Engineer: The target is the two-component response regulator ARR22-like from Punica granatum.

Target sequence: MSNQGVATDGTSSKAGEVKISEESKSLQGGKKLSVLIVDDDQLIQMMHVALVKASGVDAEILIAENGEVAVDLCRSGKSFDLILMDKHMPIMDGVRATRELRKMGVKSMIIGVTACSMDYEVKPFIEAGLNECYQKPLDPEMTKSILAKLSKGN

Starting minibinder: MKLLEFEMKLEEEDGFKILTIEAAFETKKGDYEVRVSGKFPESVSNSKSQKIMFNKLYKALKKVHEKLKQ

Predicted starting complex, target first:
Amino acid sequence: MSNQGVATDGTSSKAGEVKISEESKSLQGGKKLSVLIVDDDQLIQMMHVALVKASGVDAEILIAENGEVAVDLCRSGKSFDLILMDKHMPIMDGVRATRELRKMGVKSMIIGVTACSMDYEVKPFIEAGLNECYQKPLDPEMTKSILAKLSKGN
Amino acid sequence: MKLLEFEMKLEEEDGFKILTIEAAFETKKGDYEVRVSGKFPESVSNSKSQKIMFNKLYKALKKVHEKLKQ
């Protein structure tokens, strides 16, 4: 029954299916991540940009120097996958900015980044609409963890 | 101030690893480059070595930032 000269030519016609490597897809990604860094300190802004770039994700990164600029960017129609939100800023702080963004229906992942660790100050920030809150300074491991949460659903 | 280029390289050398960060950025006073490097035994985790390197980067950027405030 099973012939050793098995020349099943029909099997060679299966090569029409294209497999996309997961590594290829994640490295090149069809879409750039859009990241907004909201912080009034230029040194911290640059450190956050460097951290995002060191993670290896392909990201377009914008900076807002205070909460009002962040809100204005989103009101103008700009959307972001990730917002890193500082708490204490002139003009409009992070708590107010986060609340305003959520009132506008912004669905971005908003991560608070603050020097404060006391529950009294962190809790109102989280209640304004943060997804999570991290204590400054951010480091490469924290940054990769934050970004990994985006790749699972994006 | 705007980051123009950023590179982090890992090189291995005889039981050690060398981690280098190079960053170039545009300022109102011209373009600046910062380069920091560290040599670690290969037994040190990448997470730990990268954290140390980012602390070095922070210190280097802080010096440039202080000059720009003048």

Every structure and outcome here is a computed prediction rather than a laboratory measurement.

Does valine in place of the binder's Phe54 do anything to binding?

Analyst: Yes, it weakens predicted binding greatly. Phe54, on the binder's helix, rests against the target's Met47, Ala50, Leu51, Ala54 and Pro140. With valine, no reliable pose emerges. A short, branched side chain probably cannot span that hydrophobic patch, so the starting design remains the template.

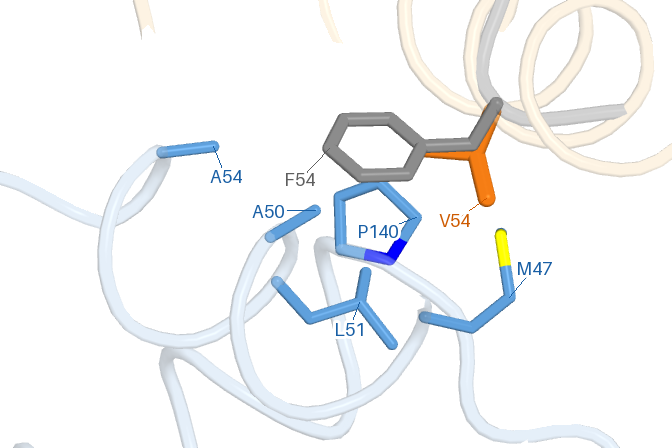
Valine in place of Phe54 by the target's Met47, Ala50, Leu51, Ala54 and Pro140, with the old side chain gray, the new one orange and target residues blue. In every panel, a dashed line is a polar contact in that particular model; some don't hold up in repeat predictions, and the text doesn't count them.

Engineer: Would you expect glutamine in place of Phe54 to loosen the binder's hold?

Analyst: Yes, the predicted hold is far looser, again without a dependable pose. Glutamine reaches farther than valine, but it offers a polar amide where the ring met nonpolar side chains, which is probably a poor match.

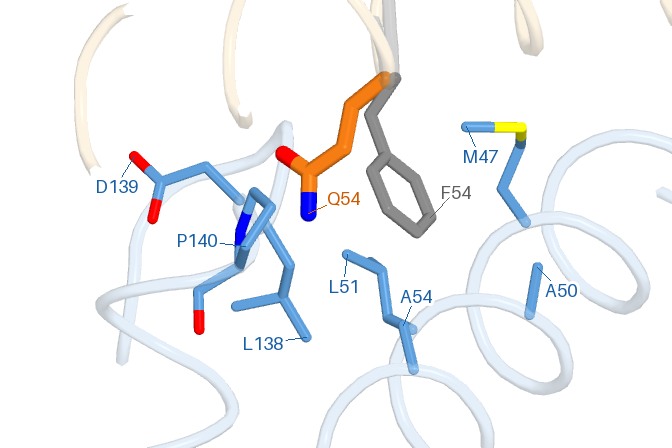
Glutamine in place of Phe54, with the target's Met47, Ala50, Leu51, Ala54 and Pro140.

Engineer: What should glutamate in place of the binder's Tyr58 do to binding strength?

Analyst: Probably weaken it a great deal. Tyr58, a turn along the helix, covers the target's Leu43 and Met47, while glutamate keeps only Met47. As the pose shifts, the binder's Leu61 reaches Leu43 and its His65 loses it. A charged group is likely a poor substitute for a broad ring on this greasy surface.

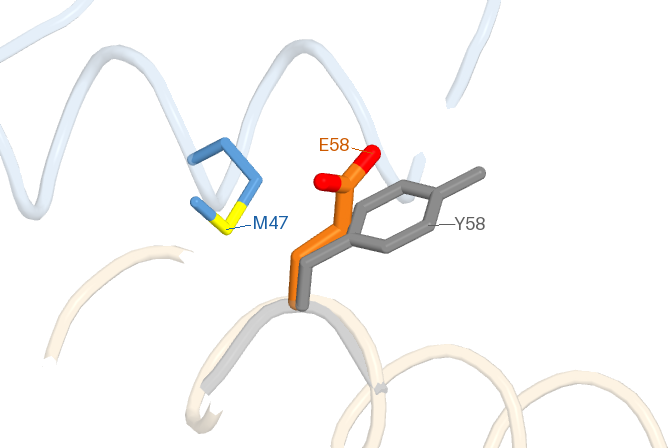
Glutamate in place of Tyr58, with the target's Met47.

Engineer: Would you keep or drop the variant with arginine in place of the binder's Phe6?

Analyst: Drop it; predicted binding suffers badly. From the binder's first strand, Phe6 lies against the target's Ala50, Lys53 and Ala54. Arginine yields no trustworthy pose. It gives up the ring and may bring its positive charge too close to Lys53.

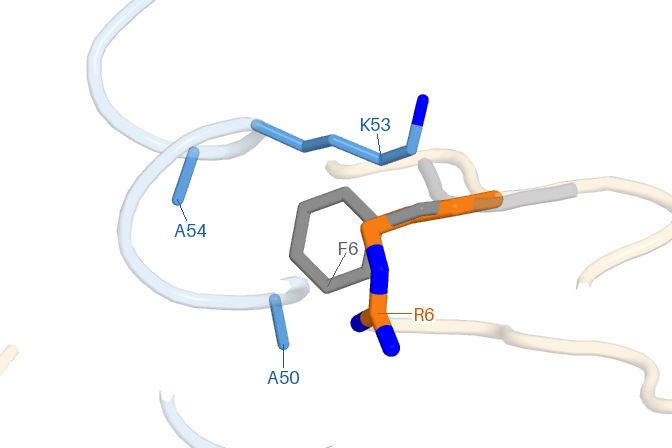
Arginine in place of Phe6, with the target's Ala50, Lys53 and Ala54.

Engineer: How would you categorise the effect of tyrosine in place of Phe6 on affinity?

Analyst: Strongly affinity-reducing, by prediction. Tyrosine still meets the target's Ala50, Lys53 and Ala54 in a shifted pose, so the contacts don't explain the loss. Perhaps the added hydroxyl is hard to accommodate. Either way, being aromatic is not enough here.

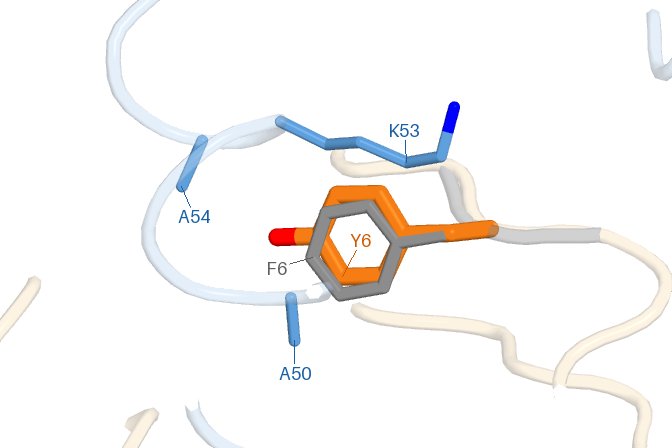
Tyrosine in place of Phe6, with the target's Ala50, Lys53 and Ala54.

Engineer: Is the variant with tryptophan in place of the binder's Phe54 an improvement on the template?

Analyst: No, it's predicted to be a large step backward. Tryptophan retains the target's Met47, Ala50, Leu51 and Pro140 but loses Ala54. The binder moves: its Leu3 gains the target's Ala50, while its Phe6 leaves Lys53 and its Met8 leaves Ala54. The bulkier ring may be prying the neighbouring strand away.

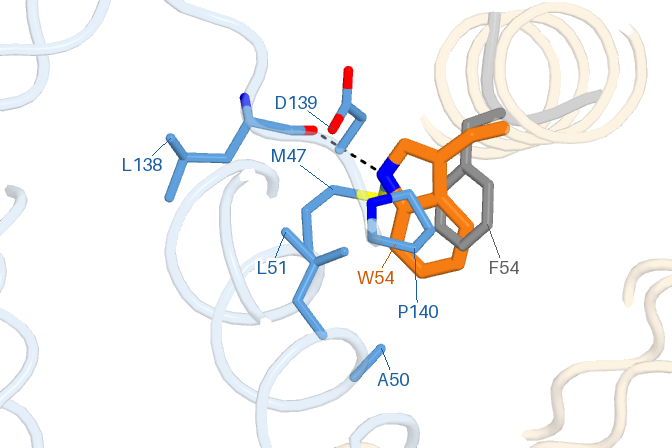
Tryptophan in place of Phe54, with the target's Met47, Ala50, Leu51 and Pro140.

Engineer: Does alanine in place of the binder's Met1 affect binding at all?

Analyst: Yes, it sharply weakens binding in the prediction, leaving no convincing pose. Met1 sits in a loop at the start of the chain and leans on the target's Met46. Alanine is presumably too short to do that, which suggests even a terminal residue can help seat a binder.

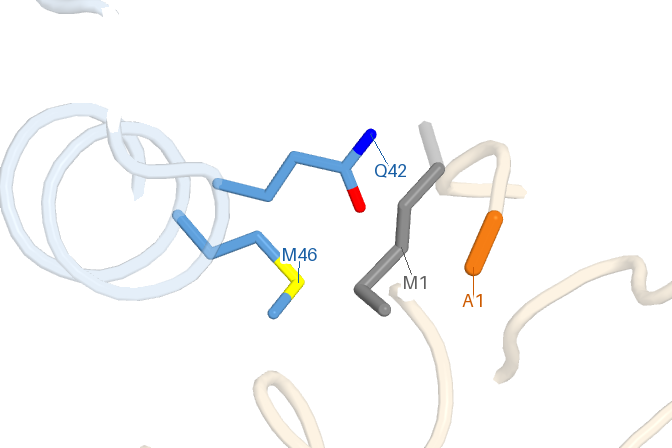
Alanine in place of Met1, with the target's Gln42 and Met46.

Engineer: Would serine in place of the binder's Phe54 loosen the hold?

Analyst: Yes, the modelled hold loosens severely. In a shifted pose, serine touches the target's Ala50, Lys53 and Ala54, abandoning Met47, Leu51 and Pro140. The binder's Leu57 picks up Ala50 and its Leu61 picks up Met47, but its Phe6 loses the target's Ala50 and Ala54, and its Ser47 loses a hydrogen bond to the target's Glu141. With smaller, polar and larger replacements all faring badly, the site seems to need phenylalanine's shape as well as its hydrophobicity.

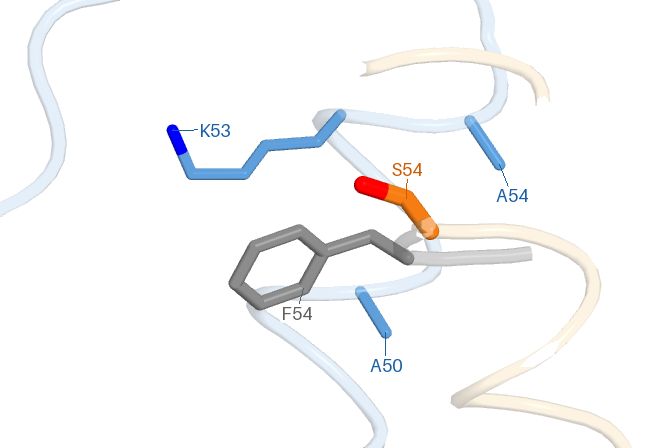
Serine in place of Phe54, with the target's Ala50, Lys53 and Ala54.

Engineer: What do you expect from glutamate in place of the binder's Lys62?

Analyst: Probably weaker binding, plainly so, though the drop is milder than the earlier ones. Both side chains touch the target's Leu43 from the helix, and the pose shifts, so contacts alone give no reason. The reversed charge may be unwelcome near the target's acidic residues, such as Asp41.

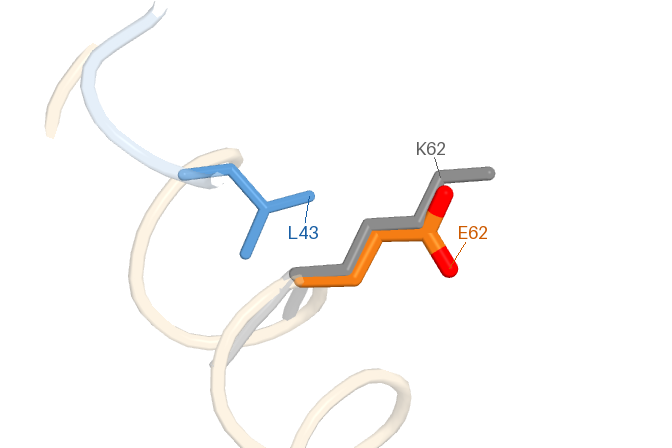
Glutamate in place of Lys62, with the target's Leu43.

Engineer: Keep or drop arginine in place of the binder's Tyr32?

Analyst: Keep it; predicted binding improves, and this variant becomes the template. Position 32 is on the third strand, and neither side chain has a lasting contact with the target. The pose adjusts, and the backbone of the binder's Met1 gains a hydrogen bond to the target's Gln42. The benefit looks indirect, and how the swap produces it is unclear.

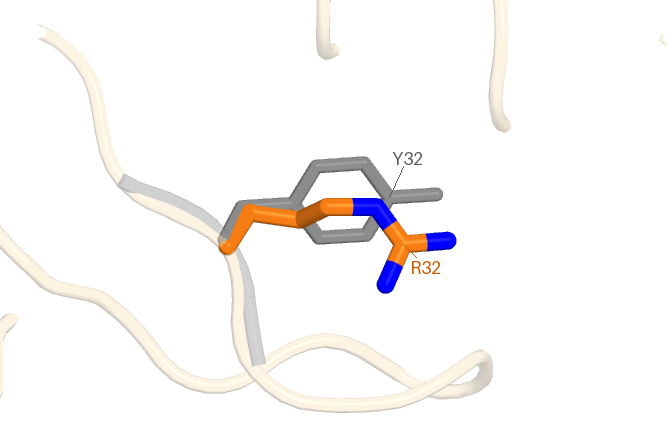
Arginine in place of Tyr32, with no target residue near enough to show.

Engineer: Which category fits threonine in place of the binder's Ser37?

Analyst: Affinity-neutral, as computed. Neither residue at this third-strand position engages the target, though the pose moves. Threonine suits strands and preserves the hydroxyl, which may be why it is tolerated. The template keeps serine.

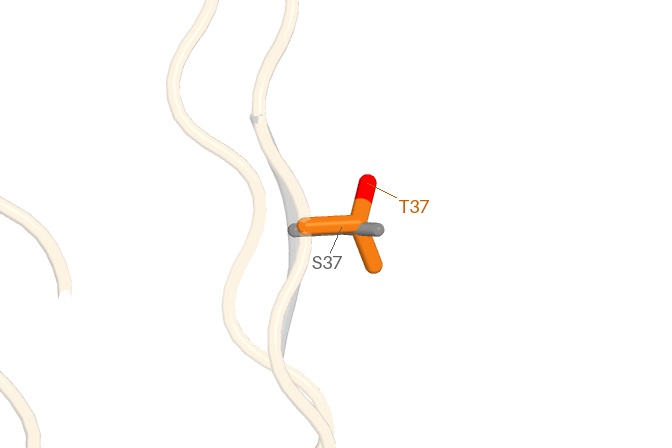
Threonine in place of Ser37, with no target residue close by.

Engineer: Does isoleucine in place of the binder's Leu57 improve on the template?

Analyst: No, it's a big step backward in predicted binding. Leu57 lies on the helix against the target's Met47, and the isoleucine variant finds no credible pose. The two residues are isomers, but isoleucine branches nearer the backbone, which could spoil the fit and is less comfortable in a helix.

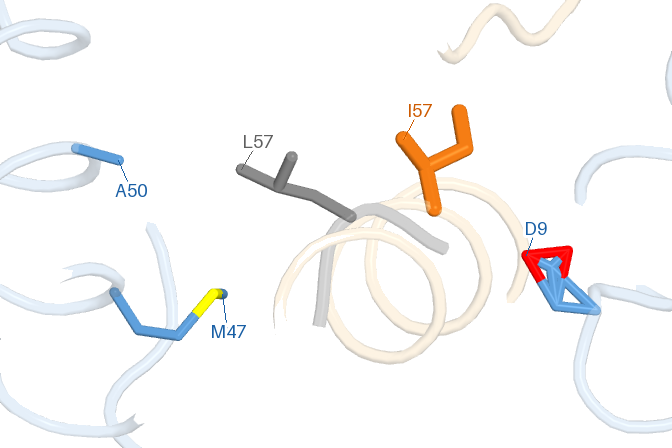
Isoleucine in place of Leu57, with the target's Met47 and Ala50.

Engineer: Does glutamate in place of the binder's Pro41 change binding?

Analyst: Yes, it is predicted to weaken it greatly, with no reliable pose. Pro41, on the third strand, has no persistent target contact, so a lost contact is not the explanation. Proline restricts the backbone, and it may help hold the binder in shape.

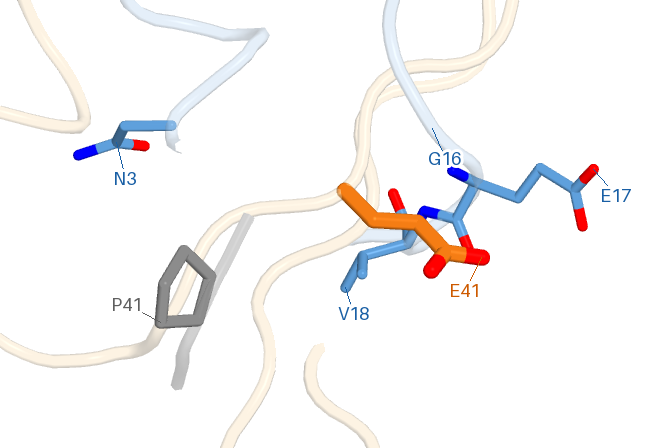
Glutamate in place of Pro41, with the target's Asn3, Gly16, Glu17 and Val18.

Engineer: Would you expect valine in place of the binder's Leu19 to loosen the hold?

Analyst: No, the predicted hold is about the same, although the binder adopts a different pose. Neither side chain on this second strand steadily touches the target, and valine generally suits strands. The changed pose makes the tie harder to interpret, and the template stays as it is.

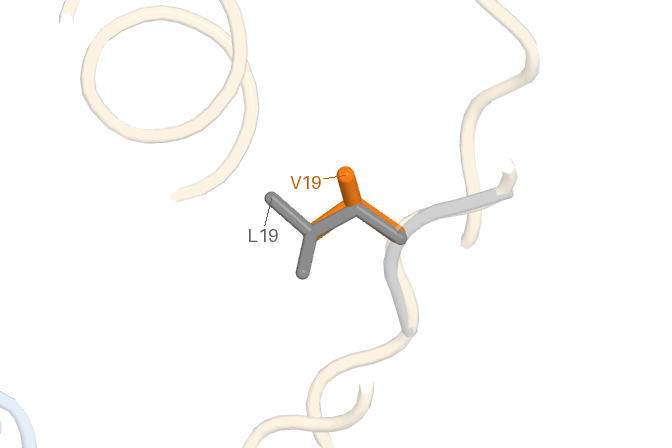
Valine in place of Leu19, with no target residue in range.

Engineer: What is methionine in place of the binder's Gln50 likely to do to binding?

Analyst: Probably weaken it, and clearly. In the template, this helix glutamine rests on the target's Pro140 and hydrogen-bonds to its Lys144. Methionine preserves the Pro140 contact but cannot replace the amide's bond. The pose shifts, and the binder's Lys51 stops packing against the target's Asp139. This charged edge of the site seems to prefer a polar partner.

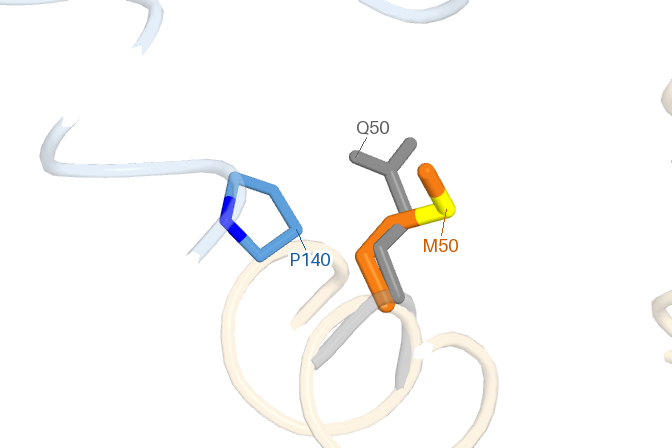
Methionine in place of Gln50, with the target's Pro140.

Engineer: Would you keep or drop serine in place of the binder's Lys9?

Analyst: Either way; predicted binding hardly changes. The pose shifts, but neither residue at this first-strand position holds on to the target, so the charge appears dispensable. Lysine stays in the template.

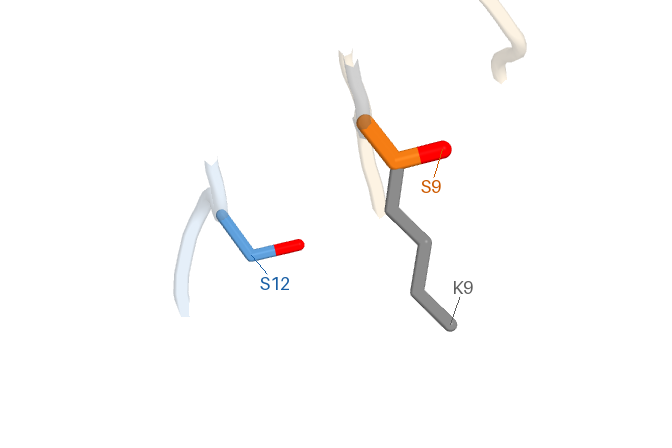
Serine in place of Lys9, with the target's Ser12.

Engineer: How would you classify arginine in place of the binder's Lys56?

Analyst: Affinity-neutral in the prediction. The swap conserves a positive charge at a helix position with no regular target contact before or after. The pose moves without benefit, and the swap is not carried forward.

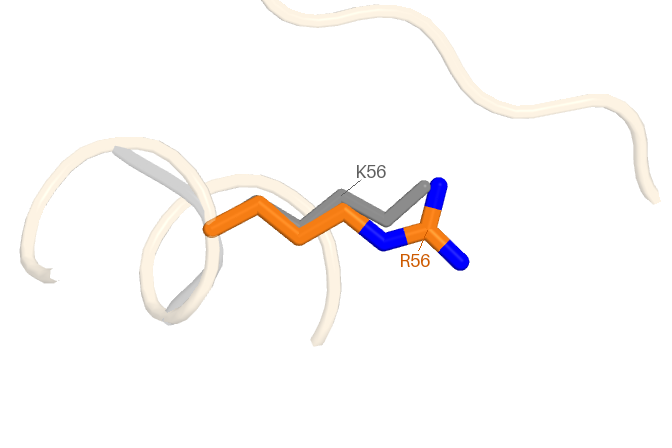
Arginine in place of Lys56, with no target residue nearby.

Engineer: Is the variant with arginine in place of the binder's His65 better than the template?

Analyst: Yes, it's a predicted improvement and becomes the new template. His65, late in the helix, only grazes the target's Gln42 and Leu43. Arginine lies against Leu43 and forms a salt bridge with the target's Asp41. Its length and steady positive charge probably suit a spot where a hydrophobic residue adjoins an acidic one. The gain comes despite a shift that takes the binder's Leu3 off the target's Lys53.

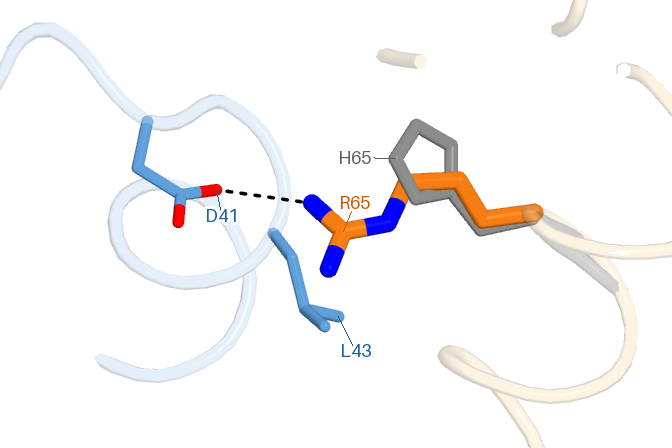
Arginine in place of His65, with the target's Asp41 and Leu43.

Engineer: On this template, does threonine in place of the binder's Ser37 do anything to binding?

Analyst: Not really, it's again predicted to be neutral, so serine stays. The position still makes no lasting target contact. The pose shifts and the binder's Gln50 loses its hydrogen bond to the target's Lys144, which suggests that this bond alone may not account for the methionine result at position 50.

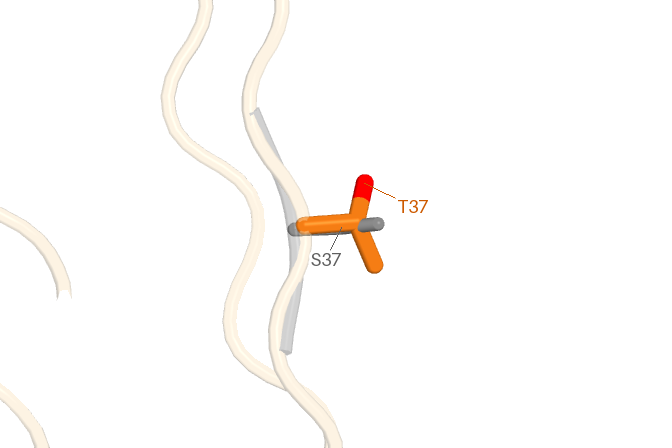
Threonine in place of Ser37, with no target residue close enough to draw.

Engineer: Which design comes out best overall?

Analyst: The one with arginine in place of both Tyr32 and His65. It is predicted to bind far better than the starting design, and its interface is modelled with confidence.

Final sequence: MKLLEFEMKLEEEDGFKILTIEAAFETKKGDREVRVSGKFPESVSNSKSQKIMFNKLYKALKKVREKLKQ

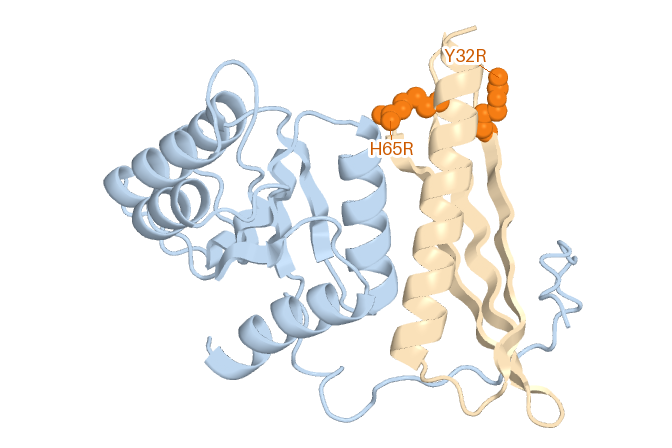
The final complex, with the target pale blue, the binder pale orange and the changed side chains, Arg32 and Arg65, as orange spheres.

Engineer: What does this target want from a binder?

Analyst: The predictions favor closely fitted hydrophobic side chains along the target helix from Leu43 to Ala54. On the binder, that means phenylalanine at 54, reaching across to the target's Pro140, and phenylalanine at 6, over its Ala50, Lys53 and Ala54. Leu57 and Tyr58 cover the target's Met47, and the binder's Met1 covers Met46.

At the edges, they favor polar and positive groups: the binder's Arg65 for the target's Asp41, Lys62 beside Leu43, and Gln50 by Pro140 and Lys144. The binder's Lys51 and Ser47 pair with the target's Asp139 and Glu141, though neither was varied. Away from the contacts, Arg32 and Pro41 are worth keeping, while positions 9, 19, 37 and 56 tolerate the swaps tried.

The predictions argue against shrinking the hydrophobic anchors, making them polar, or putting glutamate at 58 or 62. Even close relatives, such as tyrosine at 6, tryptophan at 54 and isoleucine at 57, are expected to cost a great deal of binding.